The binder covers a surface of a bacterial nucleotidyltransferase domain-containing protein where helices lie beside a strand. Much of this surface is nonpolar, with charged residues around its rim. The binder is a 64-residue minibinder that lays two helices against it. Every structure and every effect on binding described here is predicted by computation, and none is measured.

Target sequence: MVESCATKTRTARRWPLIGRRLPPDVSAALKDLKGALSRLYGERLRGVYLYGSYARGDYTADSDVDVLIVLEGPVRPGEEIGRYNDIVSDICLKYDLLISTLPVAEETFQKGPRSFFEPVRREAVLL

Starting binder sequence: MKNIFEGMTLEELNKFYKISIKPLLDELKKYKDDDDAFEKMIEINNKIKELLRQYVEQFKKLRQ

In silico complex, binder last:
Amino acid sequence: MVESCATKTRTARRWPLIGRRLPPDVSAALKDLKGALSRLYGERLRGVYLYGSYARGDYTADSDVDVLIVLEGPVRPGEEIGRYNDIVSDICLKYDLLISTLPVAEETFQKGPRSFFEPVRREAVLL
Amino acid sequence: MKNIFEGMTLEELNKFYKISIKPLLDELKKYKDDDDAFEKMIEINNKIKELLRQYVEQFKKLRQ
């Protein structure tokens, strides 16, 4: 039986593992983002994951905040980014942050291109 | 490299951001998140990210 990456990430990973906590502004921005995405998508929202340098703890002042938005069903990224773009840009302006998003279908997150998604699945933190 | 939003007011900045992102979103709508188009999808998404970066940078300057 295979547990979802989200479940494994939550249970298998201490946050933060290498003595790094999320900066308060990043933490607040991600809370706002998840709340707004939950209102927009409802049950279709399967998860919001932090990955990249902020998930690993090796970010710098120049790093963007990498967020994977996992949705039920087929995903056309242009449609989904168009739906939430104002949400993301408003939060970026509010907190003076760059949030980089990628919308994917749950199936793609689990079974998609291994070179991209295997590192992401290992480091991702369910928000 | 010059920020494409330089010199704009807050109203102009928001309008131009929405105009600038639209063709990138339209191009991205041609693709699904499957293996065949994944690299192209990432390429276009990186252009959207760069646009957002410049937008945020200019907004910050206008608030100071």

All mutations are in the binder. Each mutant is built on the incumbent, the best design so far, and compared with it.

What happens with asparagine in place of Tyr55? The result is a predicted loss. Tyr55, on the binder's second helix, rests against the target's Leu93, which the shorter, polar asparagine only grazes. The leucine probably benefits from a broad nonpolar cover, and new contacts elsewhere do not make up the difference. Tyr55 stays.

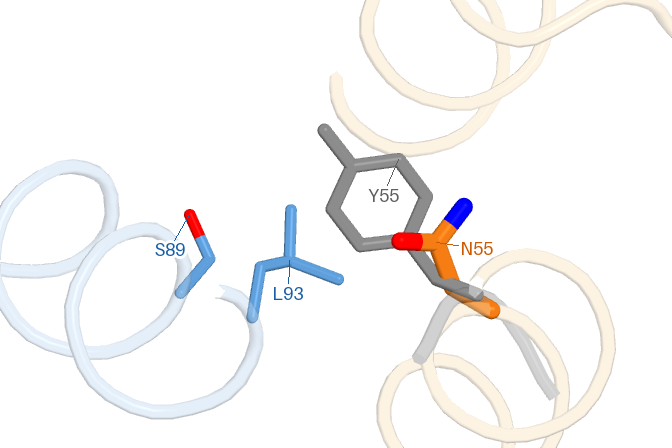
Asparagine in place of Tyr55 near the target's Ser89 and Leu93, with the old side chain in gray, the new one in orange and target residues in blue. In every panel, a dashed line is a polar contact in that particular model; a bond that most other predictions lack is treated as absent in the text.

How does phenylalanine fare in place of Tyr31? It is predicted to be harmless. Either ring, on the first helix, makes only glancing contact with the target's Arg76 and Pro77, so the tyrosine's hydroxyl seems to add little. With nothing gained, the incumbent stands.

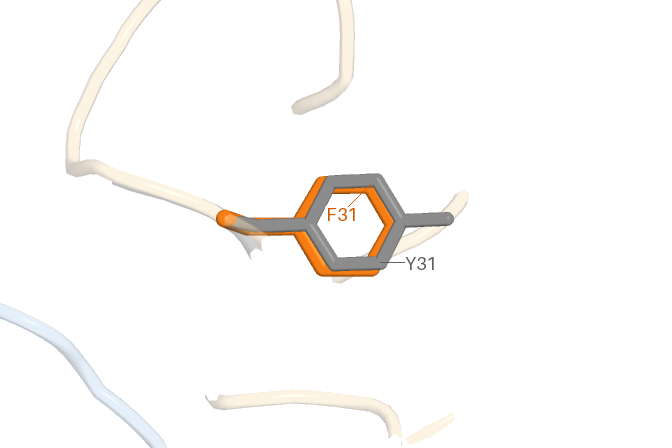
Phenylalanine in place of Tyr31, with no target residue close enough to be drawn.

What about arginine in place of Leu28, together with glutamine in place of Lys60? The predicted loss is large, and the mutant cannot be placed on the target with confidence. In the incumbent, Leu28 on the first helix lies against the target's Pro77 and Gly78, and Lys60 on the second forms a salt bridge with the target's Asp96. The mutant brings a charge to a nonpolar spot and removes one from an ion pair. Either could be responsible, and neither is kept.

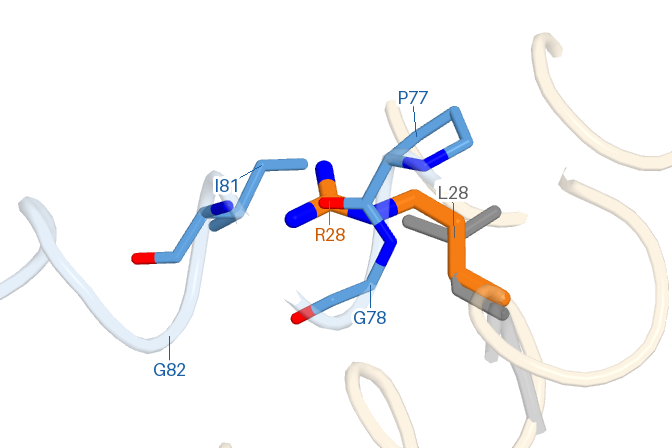
Arginine in place of Leu28, laid onto the earlier design's pose near the target's Pro77, Gly78, Ile81 and Gly82.

What does aspartate do in place of Val56? It is predicted to be very harmful, leaving no reliable binding arrangement. Val56, on the second helix, nestles against the target's Cys92 and Leu93. A carboxylate there would likely give up water without finding a partner, and the target's nearby Asp96 may repel it. The valine remains.

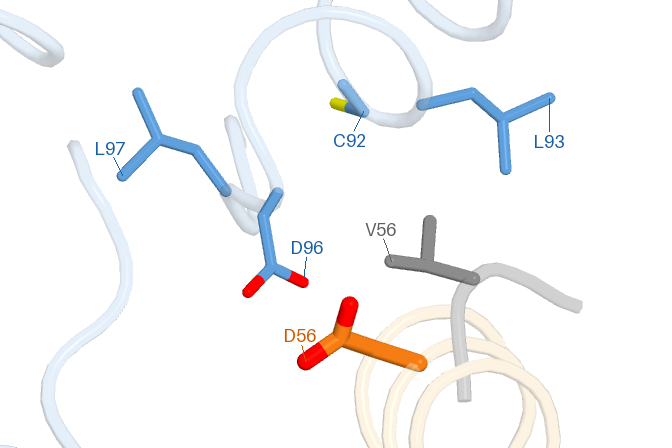
Aspartate in place of Val56, with the target's Cys92, Leu93, Asp96 and Leu97.

And methionine in place of Leu28? This is a predicted gain. Methionine keeps the leucine's contacts with the target's Pro77 and Gly78 and also reaches Ile81. Its longer, flexible, nonpolar side chain probably fills the space along this target helix more fully. The mutant becomes the incumbent, and Met28 is carried forward.

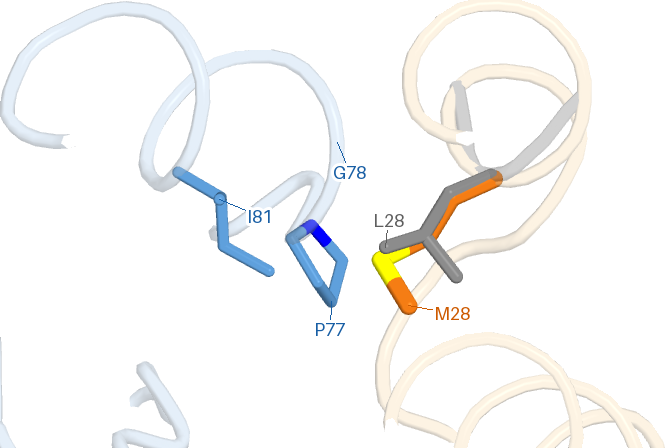
Methionine in place of Leu28, beside the target's Pro77, Gly78 and Ile81.

What comes of tyrosine in place of Lys32? Predicted binding is about unchanged. Lys32, at the end of the first helix, leans on the target's Arg76. Tyrosine spreads from Arg76 through Glu79 and hydrogen-bonds to the backbone of Gly78 and Glu79. However, the binder's Lys29 loses its contacts with those same residues, and the binder's Asp33 loses a hydrogen bond. The gains and losses may cancel, and the tyrosine is not adopted.

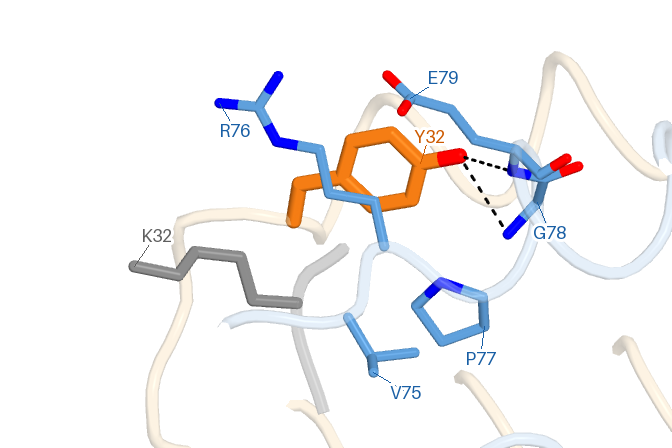
Tyrosine in place of Lys32, with the target's Val75 through Glu79.

How does the design respond to valine in place of Phe38 and arginine in place of Lys60? The pair is predicted to be harmful. Phe38, early in the second helix, sits among the target's Leu102, Pro113, Phe116 and Phe117, of which the small valine reaches only Pro113. Arginine preserves the salt bridge to the target's Asp96. The lost aromatic packing is thus the likelier cause, though the mutations are not tested separately. Both are dropped.

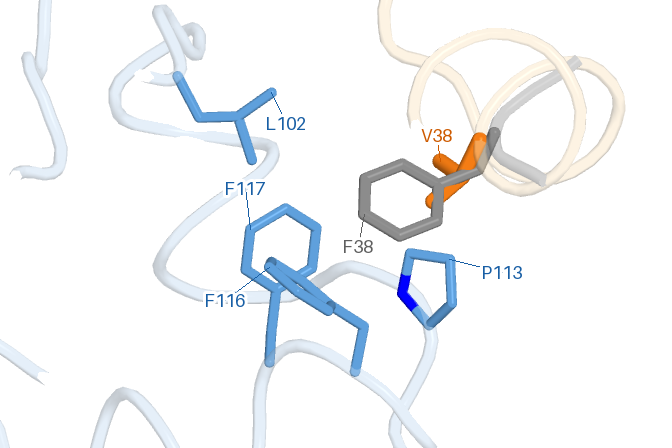
Valine in place of Phe38, with the target's Leu102, Pro113, Phe116 and Phe117.

What follows from histidine in place of Lys49 and threonine in place of Leu52? Together they are predicted to be harmless. Both lie in the middle of the second helix. Histidine gives up the lysine's salt bridge with the target's Asp64, stays against Ser100 and adds a hydrogen bond to the backbone of Thr101. Threonine keeps the leucine's contact with the target's Leu98 but loses Ser89 and Cys92. One mutation may offset the other, or both may matter little. The incumbent is retained.

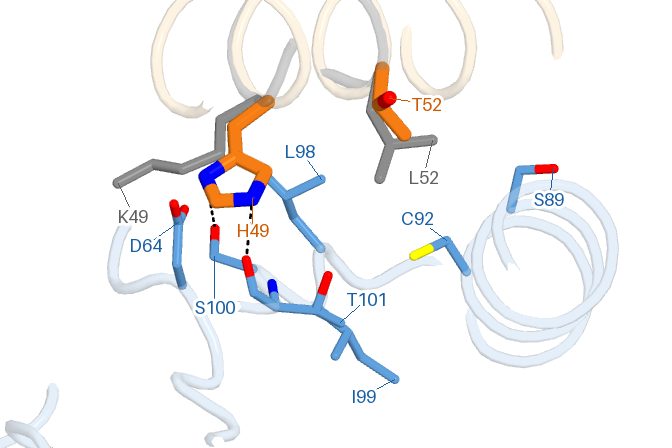
Histidine in place of Lys49 and threonine in place of Leu52, with the target's Asp64, Ser89, Cys92 and Leu98 through Thr101.

What about leucine in place of Lys49? There is no appreciable predicted gain or loss. The salt bridge to the target's Asp64 disappears, while leucine lies against Leu98 as well as Ser100. That ion pair appears replaceable, perhaps because water competes for both charges. The incumbent keeps its lysine.

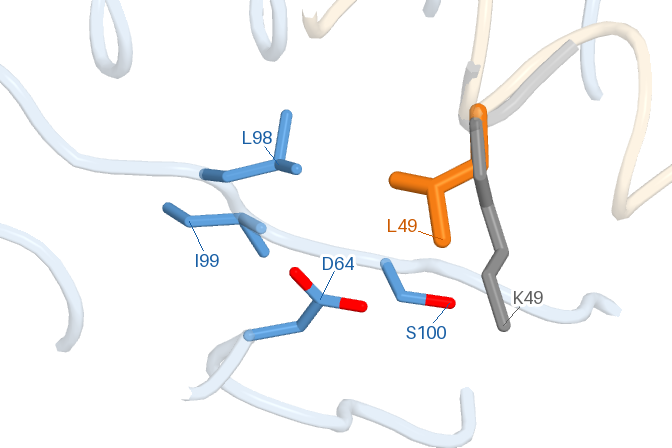
Leucine in place of Lys49, with the target's Asp64, Leu98, Ile99 and Ser100.

How does methionine do in place of Phe59? It brings a predicted loss. Both side chains, late in the second helix, touch the target's Leu93, so the contact partner alone does not explain the result. The binder's Leu52 and Val56 do lose touch with the target's Cys92, suggesting that the rigid ring helps seat this end of the helix. Phe59 stays.

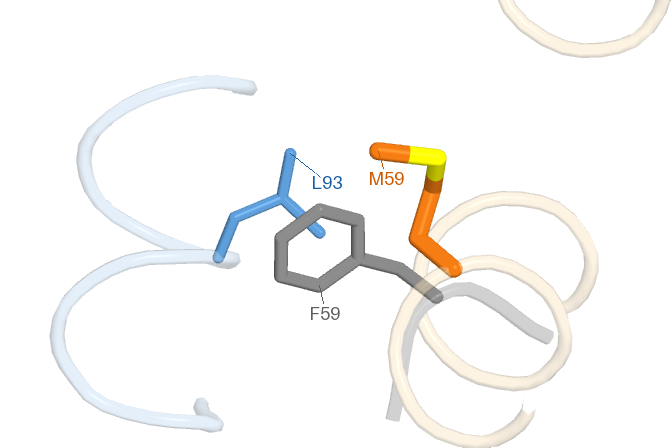
Methionine in place of Phe59, beside the target's Leu93.

What is the effect of glycine in place of Met28 with leucine in place of Phe38? The combination is predicted to be very harmful. Glycine has no side chain to cover the target's Pro77 and Ile81 and only brushes Gly78; it also tends to destabilize helices. Leucine retains just Phe117 from the target cluster that surrounded Phe38. Both nonpolar patches lose cover at once, so the blame cannot be divided. Neither mutation is kept.

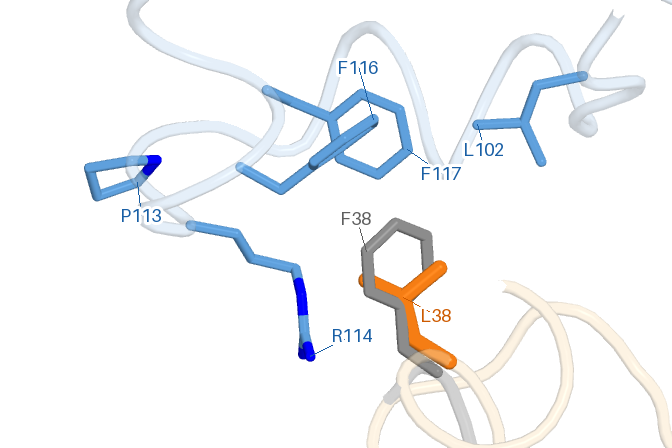
Leucine in place of Phe38, with the target's Leu102, Pro113, Arg114, Phe116 and Phe117.

What does serine do in place of Leu52? A loss is predicted. Leucine spans the target's Ser89, Cys92 and Leu98, whereas serine scarcely reaches Leu98. The binder's Tyr17 and Val56 also lose some packing. Threonine, tolerated here alongside histidine at position 49, has an extra methyl group and still rests on the target's Leu98, so some nonpolar bulk may be the minimum requirement. Leu52 remains.

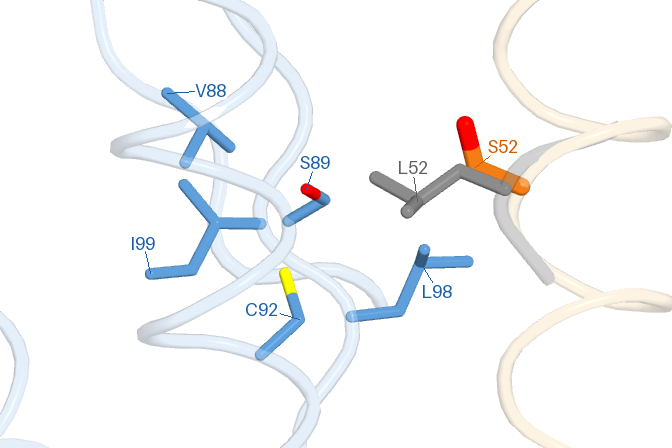
Serine in place of Leu52, with the target's Val88, Ser89, Cys92, Leu98 and Ile99.

And serine in place of Asn45? Here the predicted loss is large. From the second helix, Asn45 hydrogen-bonds to the backbone of Thr101 in the target's strand. Serine is polar too, but apparently too short to make this bond, and it merely skims Thr101 and Leu102. Farther along, the binder's Val56 comes away from the target's Cys92 and Leu93, so the asparagine may hold the whole helix in register. It is retained.

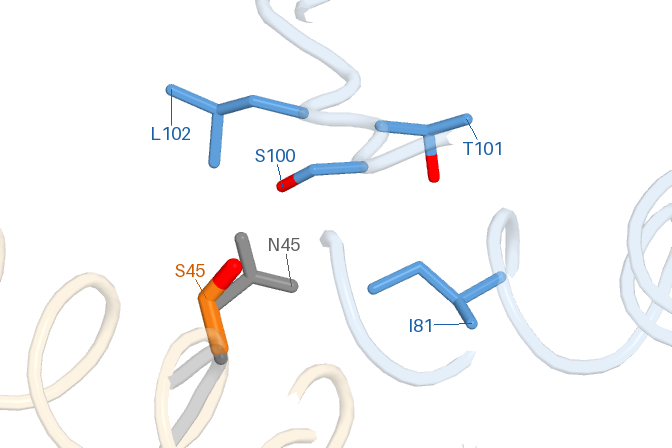
Serine in place of Asn45, with the target's Ile81, Ser100, Thr101 and Leu102.

What results from arginine in place of Phe38 and leucine in place of Phe59? This mutant is predicted to be very harmful to binding, and it settles on the target in a different orientation. Arginine abandons the nonpolar cluster that held Phe38, instead touching the target's Ser115 and hydrogen-bonding to its backbone. Leucine still meets the target's Leu93. A charge probably suits the cluster poorly, but replacing Phe59 alone has already given a predicted loss, so both mutations may contribute. Both are discarded.

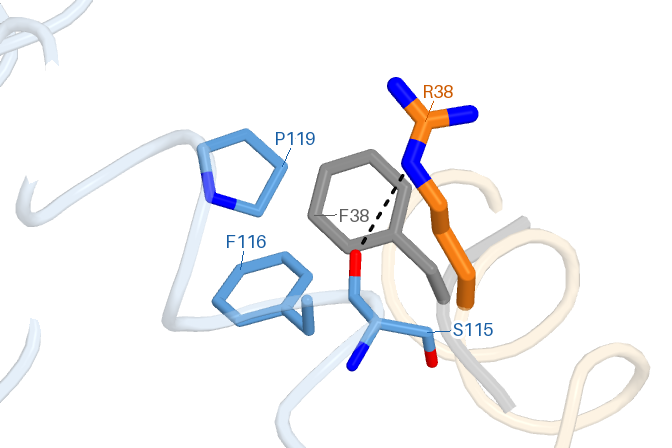
Arginine in place of Phe38, with the old binder laid onto the new pose near the target's Ser115, Phe116 and Pro119.

How does the binder fare with phenylalanine in place of both Leu25 and Leu52? The outcome is a large predicted loss. On the first helix, Phe25 keeps the leucine's contact with the target's Ile81 and adds Gly82 and Asn85, while Phe52 has the same partners as Leu52. However, the binder's Tyr17 loses its hydrogen bond to the target's Asn85 and its packing against Asn85 and Ser89. One or both rings may be bulky enough to prop the surfaces apart. The leucines stay.

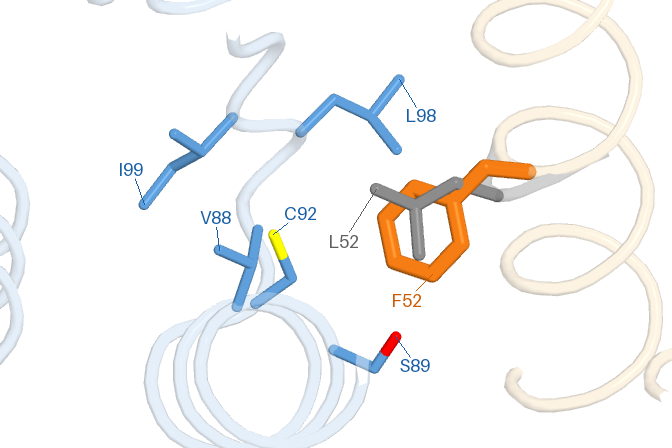
Phenylalanine in place of Leu52, with the target's Val88, Ser89, Cys92, Leu98 and Ile99.

What happens with glutamine in place of Lys32 and histidine in place of Lys49? The pair is predicted to be helpful. Glutamine still leans on the target's Arg76 and adds hydrogen bonds to the backbone of Gly78 and Glu79. Histidine trades the salt bridge with the target's Asp64 for packing on Thr101 and a hydrogen bond to its backbone. The binder's Asp33 leaves the target's Ala105 and Thr108 to form a salt bridge with Arg76, and the binder's Ile42 and Ile48 gain nonpolar contacts. Similar backbone bonds appeared in earlier mutants without a predicted gain, so the benefit may lie in the combined fit. Neither mutation can be credited alone, and both pass into the new incumbent.

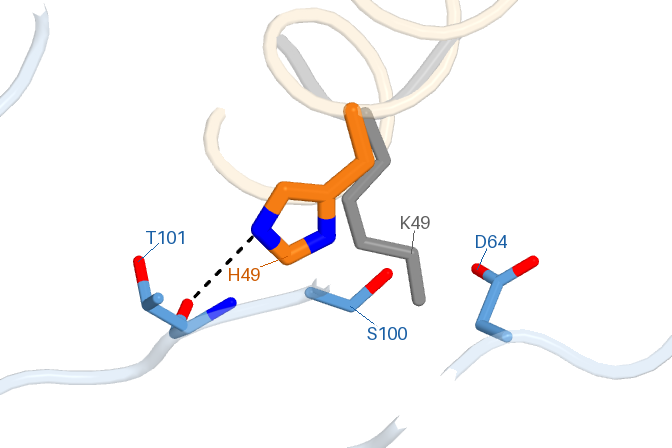
Histidine in place of Lys49, with the target's Asp64, Ser100 and Thr101.

What about leucine in place of both Ile21 and Ile42? The exchange is predicted to be harmless. Position 21, on the first helix, still touches the target's Asn85, and position 42, on the second, still meets Leu102 and Phe116. These isomers seem to fill the sites about equally well, and the incumbent holds.

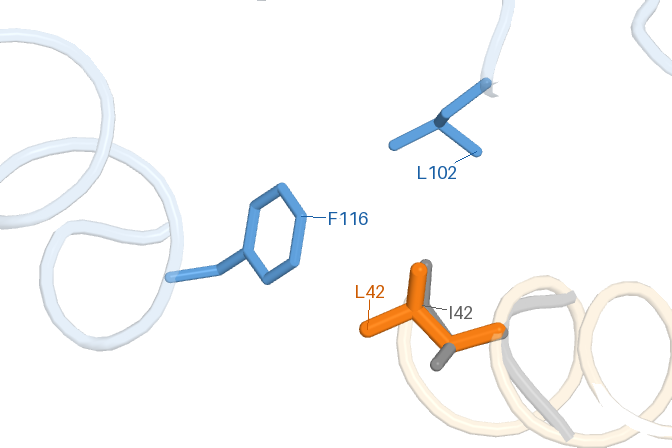
Leucine in place of Ile42, beside the target's Leu102 and Phe116.

The best design overall carries methionine in place of Leu28, glutamine in place of Lys32 and histidine in place of Lys49. It is predicted to bind better than the starting design, and its interface is modelled with confidence.

Final binder sequence: MKNIFEGMTLEELNKFYKISIKPLLDEMKKYQDDDDAFEKMIEINNKIHELLRQYVEQFKKLRQ

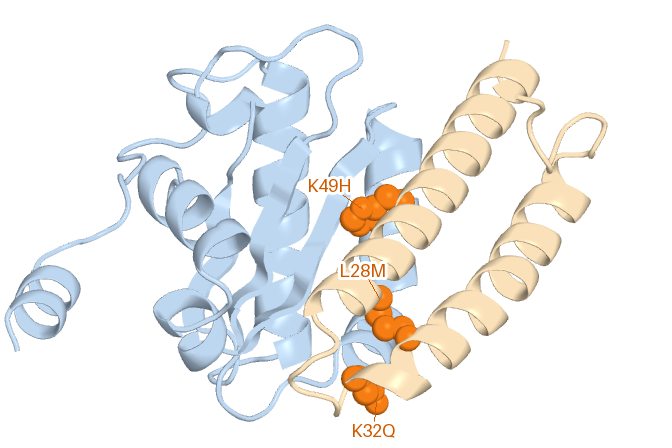
The whole final complex, with the target in pale blue, the binder in pale orange and the side chains that differ from the start as orange spheres.

For this target, the predictions favor well-fitted nonpolar side chains combined with hydrogen bonds to the target's backbone. The binder's Met28 covers the target's Pro77, Gly78 and Ile81. At the other end, the binder's Tyr55, Val56 and Phe59 cover the target's Leu93, with the medium-sized Leu52 reaching Leu98. An aromatic ring at binder position 38 appears to suit the target's Phe116 and Phe117, although every replacement there comes with a second mutation.

Among the binder's polar residues, the predictions favor Asn45 for its reach to the target's Thr101 backbone, and the neutral hydrogen-bonding pair Gln32 and His49. Binder positions 21, 31 and 42 tolerate similar side chains, and position 49 can do without its charge. The changes to avoid are charges facing the nonpolar patches, side chains too short to reach their partners, and added bulk at positions 25 and 52 together.